Q: Which surface of the target, an aldehyde-activating protein from Pseudomonadota, does this nanobody cover?

A: It covers several strands, their neighbouring loops and the C-terminal tail, a mix of aromatic, proline and charged residues. The structures and every shift in binding discussed here come from computation, not experiment.

Q: Here are the sequences, numbered sequentially along each chain rather than by an antibody scheme.

Target: MRKGSCLCGGVAFELHGPLRPVLACHCHQCRKTSGHYWACTSVPKHKLVLTKQETLSWYTSSPSAQRGFCHRCGASLFWQWHDSDAISVAAGSLDDDSACEFDQHIFSATKGSYYSIPSNEAVRPPEQDIDASN

Starting nanobody: QVQLVESGGGLVQPGGRLRLSCAASGFTFSYAYMQWYRQSPGTERELVAAITSSGSKTDYGDSVKGRFTISRDNAKTTVYLEMNSLKPEDTATYYCSAWTIYDFYWGRGTQVTVSS

Predicted starting complex, target first:
């Protein structure tokens, strides 16, 4: 079990069970909401337990997805595809990230121009970055 | 249409060995995080083994460490579980699981029975 929160503590949660390895998403939405690529792990929905949610808000970011954030401190915490049984969680919101393993960069075609991806980190080919049907 | 099809289960005596396979289709296998789970009647599914997309890191449940080995062949879009020194408590339905960037998926399972 791993604990996490937004900066102000108005959103707090527990992740139960194994974490999906961390993906770094360079898509436009992730960059707009986080200020850089957004690095996330994932668990099945029922393995995320919200312990505090008083400042949690959801933004419908596309017809098929929503983003959870703290409306008090601004932390971009969650991403969820509506038809998915999984939820993505900001890796930087975990209190202890020692179980996090980096996997790969996704949506690199829209990466910011101000940084490079280290050559020893895997990059998913952009032609494989297909939206979930919308 | 994600499909995960397990095979290689069966009846084996204690101390025996089996090799399970999971054939995958409907997603880009080489970028998926792959896992094996098992479930006995009256219990929750438990993680048996996991392997990263490149195969560079593996993880195992405590009860199978040193006896089971997960591997993958990205060219054949297949993940394997080599099971050695099988015990009656390894009797379960074994499920393949895949994580993609959007979701996770389960196979239909294959039965392993360890019994004299």
């Amino acid at each position: 079990m791993r604990k996490g929160s937004c900066l102000c503590g108005g959103v707090a949660f527990e992740l139960h069970g194994p974490l999906r390895p961390v993906l770094a998403c360079h898509c436009h939405q992730c960059r707009k909401t986080s200020g850089h690529y957004w690095a996330c792990t994932s668990v099945p929905k029922h393995k995320l337990v919200l312990t505090k949610q008083e400042t949690l808000s959801w933004y419908t970011s596309s017809p098929s997805a929503q983003r959870g954030f703290c409306h008090r401190c601004g932390a971009s915490l969650f991403w969820q595809w509506h038809d998915s049984d999984a939820i993505s969680v900001a890796a930087g919101s975990l209190d202890d990230d020692s179980a996090c393993e980096f996997d790969q960069h996704i949506f690199s075609a829209t990466k910011g121009s101000y940084y490079s991806i280290p050559s020893n980190e895997a990059v998913r080919p952009p032609e494989q970055d297909i939206d979930a049907s919308n | 249409q994600v499909q995960l099809v397990e095979s290689g289960g069966g009846l084996v005596q204690p101390g025996g060995r089996l090799r399970l396979s999971c054939a995958a289709s409907g997603f880009t296998f080489s970028y998926a995080y792959m896992q094996w789970y098992r479930q006995s009647p009256g219990t929750e599914r438990e993680l048996v083994a996991a392997i990263t997309s490149s195969g560079s890191k593996t993880d195992y449940g405590d009860s199978v460490k040193g006896r089971f080995t997960i591997s993958r062949d990205n060219a054949k879009t297949t993940v394997y579980l080599e099971m050695n020194s099988l015990k009656p408590e390894d009797t379960a339905t074994y499920y393949c699981s895949a994580w993609t960037i959007y979701d996770f998926y389960w196979g239909r399972g294959t039965q392993v029975t360890v019994s004299s």

What does the first step, T52I in CDR2, do?

A: The design is predicted to bind more tightly and becomes the running best. Threonine only grazes the target's Pro21, while isoleucine also brushes its Asp103. Binder Tyr102 loses contact with target Asp131. These small shifts do not explain the gain.

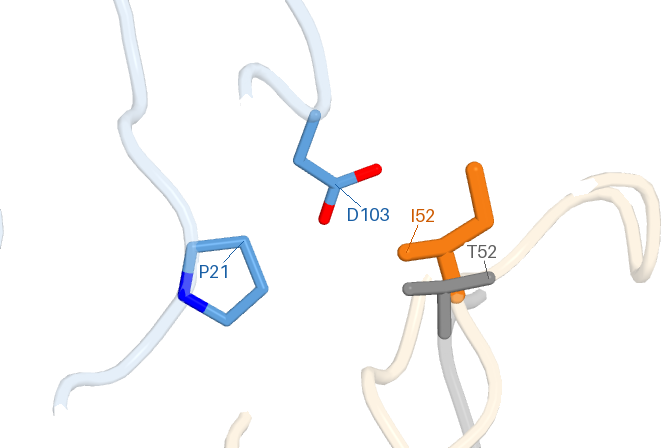
T52I near target Pro21 and Asp103, with the old side chain gray, the new one orange and target residues blue. Dashes in these pictures mark polar contacts in a single prediction; only those that persist from model to model count as bonds in the text.

Q: What about G26A/T28L, in CDR1?

A: Computed binding is about level, so neither mutation is kept. Position 26 makes no lasting contact either way. Leu28 leans on target Gln128 where threonine hydrogen-bonded to it, and binder Ile101 gains a backbone hydrogen bond to target Asp131.

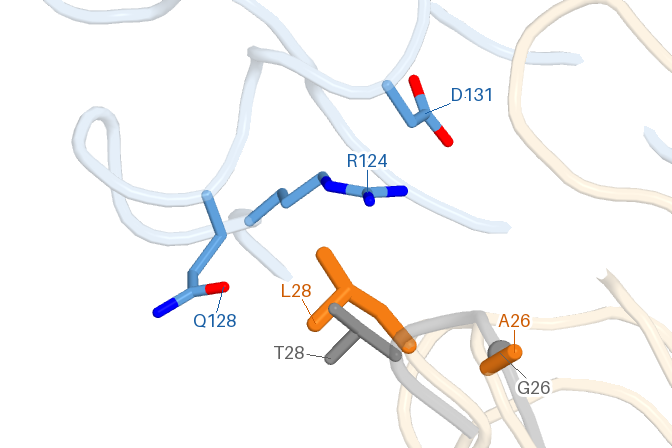
G26A/T28L with target Arg124, Gln128 and Asp131.

Q: And Y31K/Y105F, in CDR1 and CDR3?

A: Computed binding goes down sharply, and the nanobody can no longer be placed reliably. Tyr31 had rested against target Arg124, Pro125 and Gln128, its backbone bonded to Gln104, whereas Tyr105 had no stable contact. Putting lysine near that arginine is the likelier cause, though the pair is not separated.

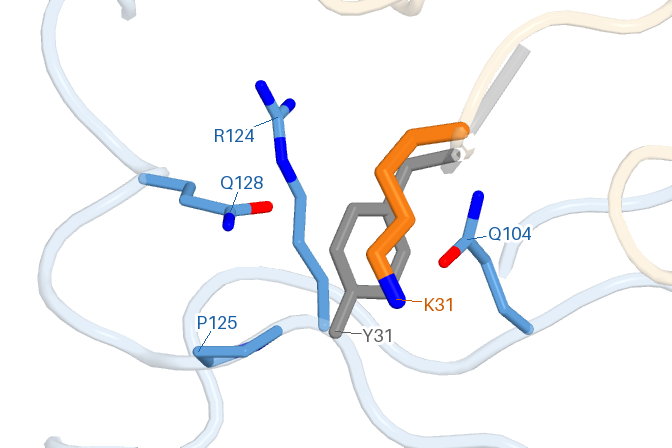
Y31K with target Gln104, Arg124, Pro125 and Gln128.

Q: How does G26F/F104M fare?

A: Predicted binding hardly moves, and the running best stays. Phe26 skims target Ala132. In CDR3, Phe104 lies against target Pro44, Asp85 and Ala86, while methionine just reaches Pro44, so the ring's full coverage seems dispensable.

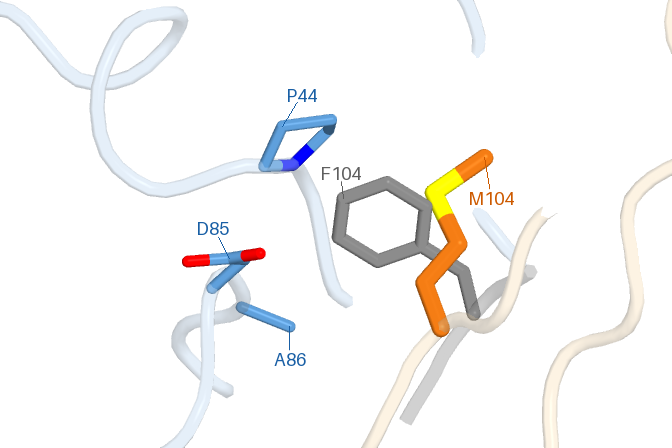
F104M with target Pro44, Asp85 and Ala86.

Q: What comes of Y33N/Y102W?

A: This pair is predicted to bind far more weakly. In CDR1, Tyr33 covers target Arg20 and Pro21; asparagine keeps Pro21 and hydrogen-bonds to target Asp103. In CDR3, Trp102 retains target Trp79 and adds Ile106 and Ala132, but loses the backbone bond to Ser84. Binder Ile101 also leaves target Phe107. The bulkier ring may displace the loop, but either mutation could be responsible.

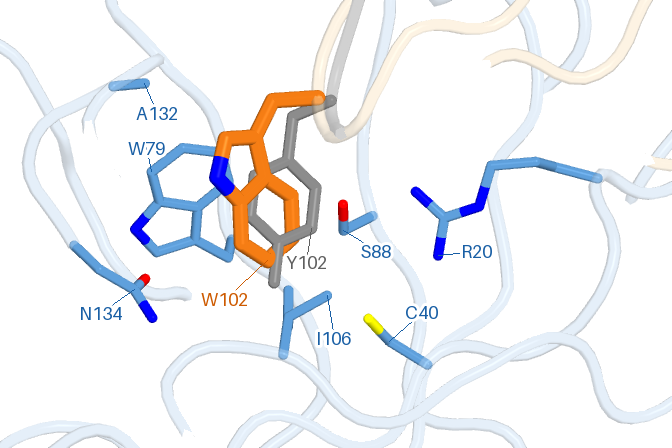
Y102W with target Arg20, Trp79, Ile106, Ala132 and nearby residues.

Q: And Y31Q/D103V?

A: Computed binding drops steeply, with no dependable placement to inspect. The mutations remove both the Tyr31 ring and the side chain of binder Asp103, in CDR3, which hydrogen-bonds to target Ser84. Valine cannot replace that bond, but the blame cannot be divided.

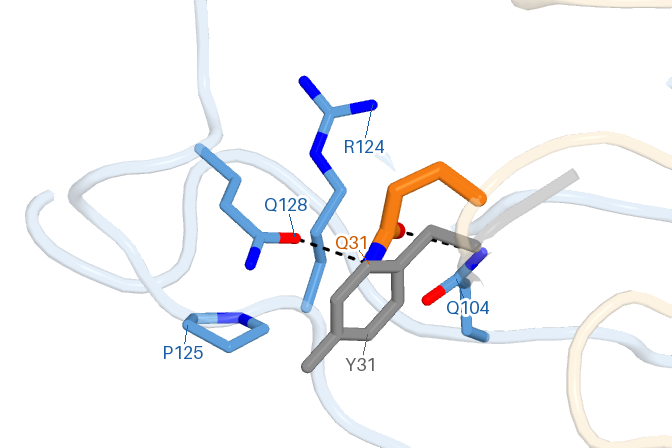
Y31Q with target Gln104, Arg124, Pro125 and Gln128.

Q: What happens with W99Y/D103E, both in CDR3?

A: The design is predicted to bind more weakly. Trp99 spans target Arg20, Ser42, Val43, Pro44 and Ala86. Tyrosine hydrogen-bonds to the Ser42 backbone but gives up Pro44 and Ala86. The longer Glu103 trades the Ser84 bond for contact with target Trp81. Both mutations preserve the chemistry, so size may matter here.

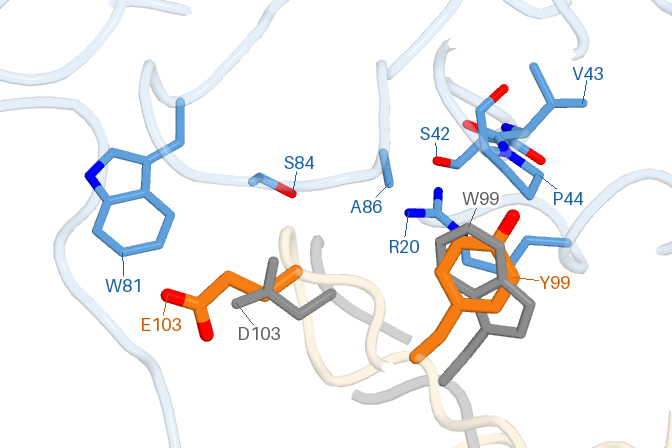
W99Y/D103E with target Arg20, Ser42, Pro44, Trp81, Ser84 and nearby residues.

Q: What does S53A do in CDR2?

A: It leaves computed binding essentially unchanged and is not kept. Serine and alanine both sit at the fringe of target Asp103 and Gln104, suggesting the hydroxyl adds little here. The backbone bond from binder Ile101 to target Asp131 appears again.

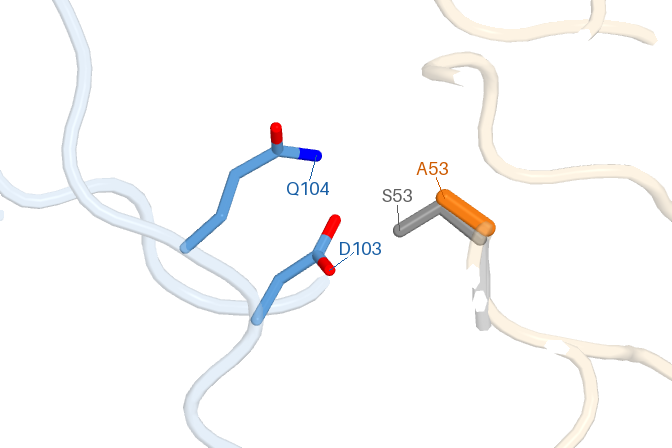
S53A with target Asp103 and Gln104.

Q: And F104W?

A: Computed binding goes down a long way, and the modelled arrangement becomes uncertain. Since this mutation comes alone, it owns the loss. The space beside target Pro44, Asp85 and Ala86 accepts phenylalanine or methionine but is probably too small for tryptophan.

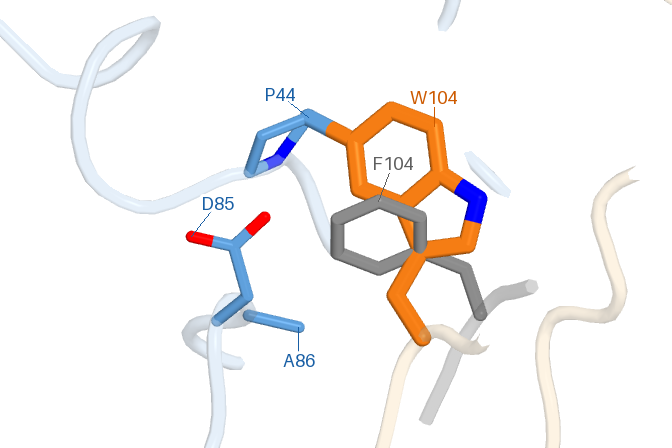
F104W with target Pro44, Asp85 and Ala86.

Q: How does T28H/Y102R turn out?

A: Computed binding goes up, and both mutations join T52I in the running best. His28 replaces threonine's bond to target Gln128 with side-chain contact, and hydrogen-bonds to the Ile130 backbone. Arg102 keeps tyrosine's Trp79 contact and backbone bond to Ser84, adding contact with Trp81 and a backbone bond to Asp131. Binder Thr100 now bonds to Asp131 too. Arginine can lie favourably against aromatic rings, and the tail seems better held, but neither mutation earns the credit alone.

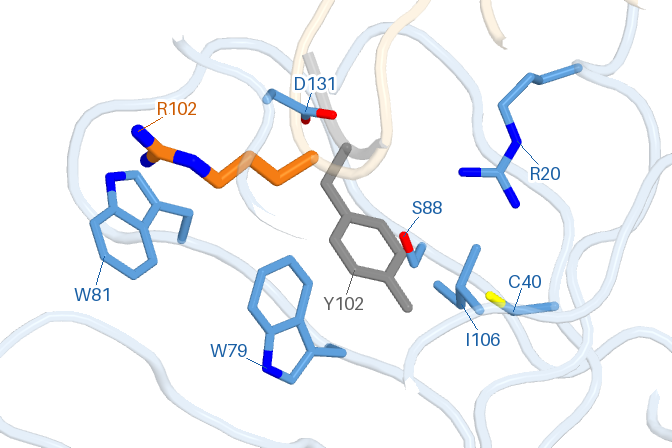
Y102R with target Trp79, Trp81, Asp131 and nearby residues.

Q: What about Y31F/S53Y?

A: The pair is predicted to bind about as tightly and is set aside. Phe31 reproduces tyrosine's contacts, suggesting the ring matters more than the hydroxyl. Ser53, which in the running best hydrogen-bonds to target Asp103, gives way to a tyrosine touching Ala122. Binder Asp103 gains a bond to the target's Asp85 backbone.

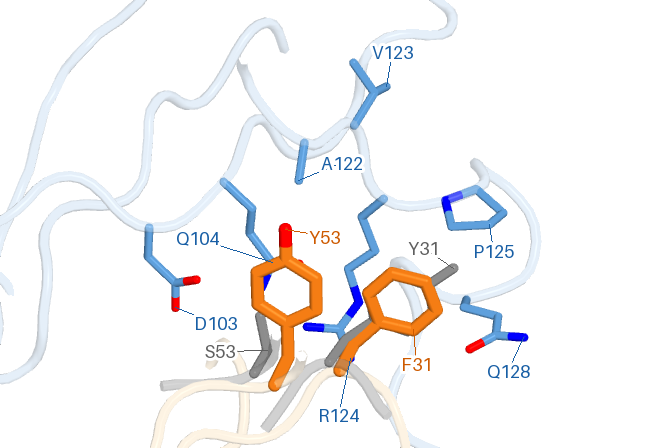
Y31F/S53Y with target Asp103, Gln104, Ala122, Arg124, Pro125 and nearby residues.

Q: And G26Y/T100A?

A: The design is predicted to bind much more weakly. Gly26 now has a backbone bond to target Ser133, which tyrosine loses, and Ala100 in CDR3 forfeits threonine's hold on Asp131. Although binder His28 gains a bond to Gln128, Trp99 leaves target Pro44, Ile101 leaves Ile106, and Arg102 loses its Ser84 bond. Larger residues at 26 were tolerated earlier, which points to Thr100, though that was before the Ser133 bond formed.

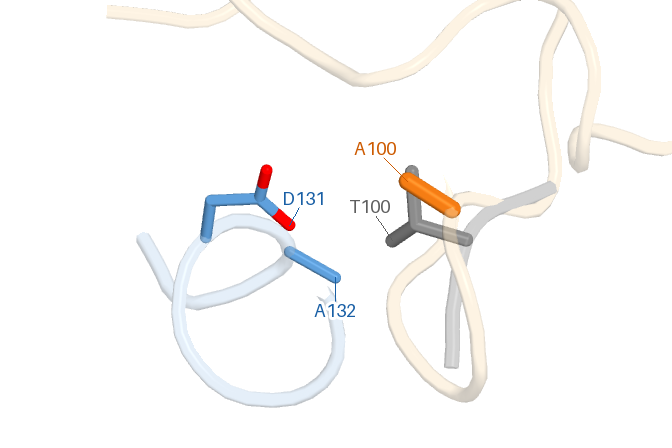
T100A with target Asp131 and Ala132.

Q: What follows from F27I/I101V?

A: Computed binding goes down. In CDR1, position 27 loses its backbone bond to target Ser133. In CDR3, Ile101 nestles among target Ile106, Phe107, Arg124 and Asp129, with backbone bonds to Arg20 and Asp131; valine keeps only Ile106 and picks up Leu23. Binder His28 again bonds to Gln128. Valine may underfill the site, though F27I could contribute.

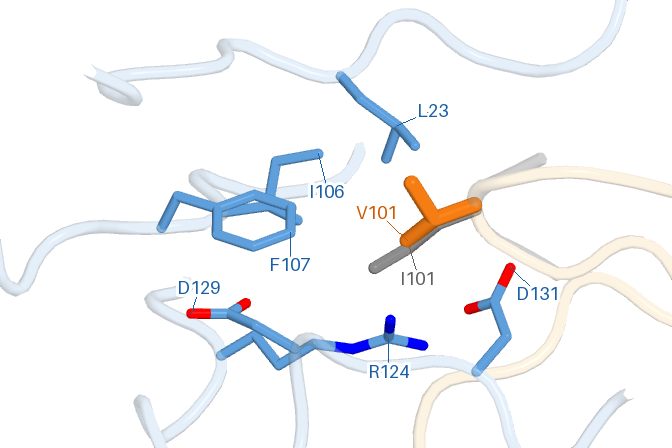
I101V with target Leu23, Ile106, Phe107, Arg124, Asp129 and Asp131.

Q: How about K57R/W99L?

A: Computed binding falls heavily. In CDR2, Arg57 forms a salt bridge with target Glu101, which lysine scarcely reaches in the running best. Leu99, however, retains only Arg20 and Ser42 of tryptophan's patch, and binder Tyr31 loses its bond to target Gln104. As with tyrosine, the smaller side chain at 99 probably leaves too much uncovered.

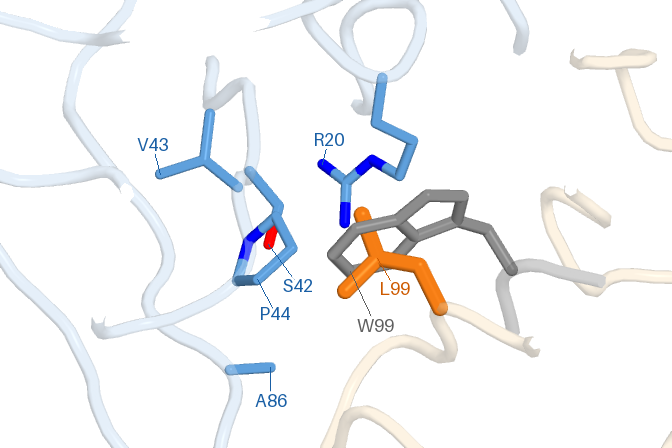
W99L with target Arg20, Ser42, Val43, Pro44 and Ala86.

Q: And Y31S/D103S?

A: These mutations are predicted to make the nanobody bind more weakly. Ser31 keeps the backbone bond to target Gln104 and hydrogen-bonds to Arg124 and Gln128, but no longer covers Pro125. Ser103 preserves the Ser84 bond. Binder Thr100 loses its Asp131 bond, and Arg102 shifts from target Trp79 to Ala132 and Ser133. Extra hydrogen bonds apparently do not replace the ring, although D103S may share the cost.

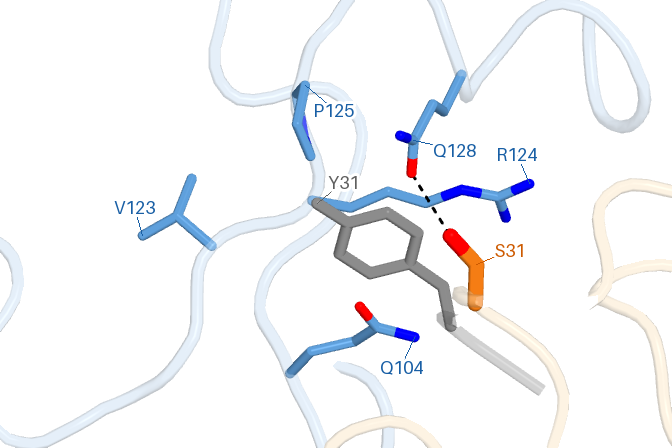
Y31S with target Gln104, Val123, Arg124, Pro125 and Gln128.

Q: What does F104L do?

A: Computed binding holds roughly steady, and phenylalanine stays. Leucine keeps target Pro44 while letting go of Asp85 and Ala86. Together with methionine, this suggests a medium-sized hydrophobic side chain is enough.

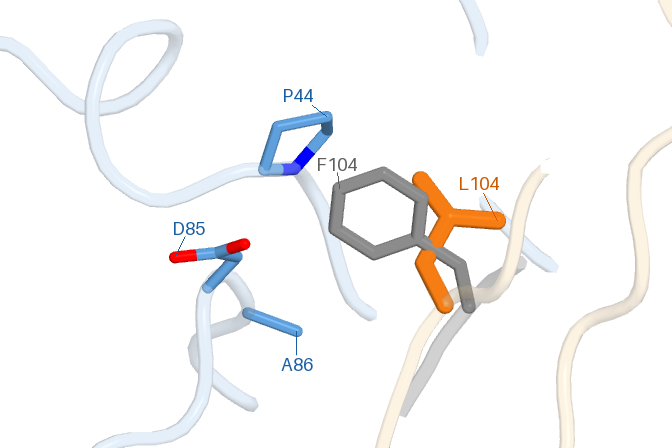
F104L with target Pro44, Asp85 and Ala86.

Q: Which design is best overall?

A: The one carrying T28H/T52I/Y102R. It is predicted to bind far more tightly than the start, with moderate confidence in the modelled interface.

Final nanobody: QVQLVESGGGLVQPGGRLRLSCAASGFHFSYAYMQWYRQSPGTERELVAAIISSGSKTDYGDSVKGRFTISRDNAKTTVYLEMNSLKPEDTATYYCSAWTIRDFYWGRGTQVTVSS

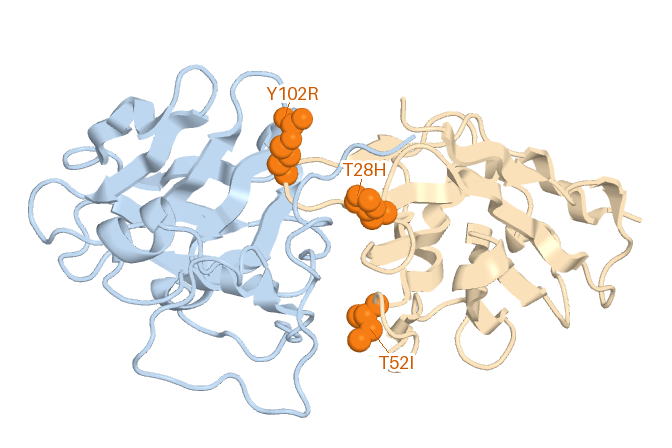
The final complex, with the target pale blue, the binder pale orange and the T28H/T52I/Y102R side chains as orange spheres.

Q: What does this target want from a binder?

A: The predictions favour an interface carried by CDR3 and CDR1, with the caution that most mutations came in pairs. In CDR3, they favour a broad Trp99 over the target's Ser42 to Pro44 stretch, Thr100 bonding to Asp131, and Ile101 filling the space by Ile106 and Phe107. Binder Arg102 suits target Trp79 and Trp81, and binder Asp103 bonds to Ser84. Position 104 takes phenylalanine, leucine or methionine against Pro44.

In CDR1, they favour an aromatic ring at 31 against target Arg124 and Pro125, Tyr33 over Arg20 and Pro21, and Gly26, Phe27 and His28 along the tail. In CDR2, Ile52 is preferred for unclear reasons, while 53 appears tolerant.

They disfavour tryptophan at 104 most clearly, and probably also smaller side chains at 99 to 101 and non-aromatic ones at 31. A new hydrogen bond or salt bridge does not appear to repay the loss of a well-seated ring.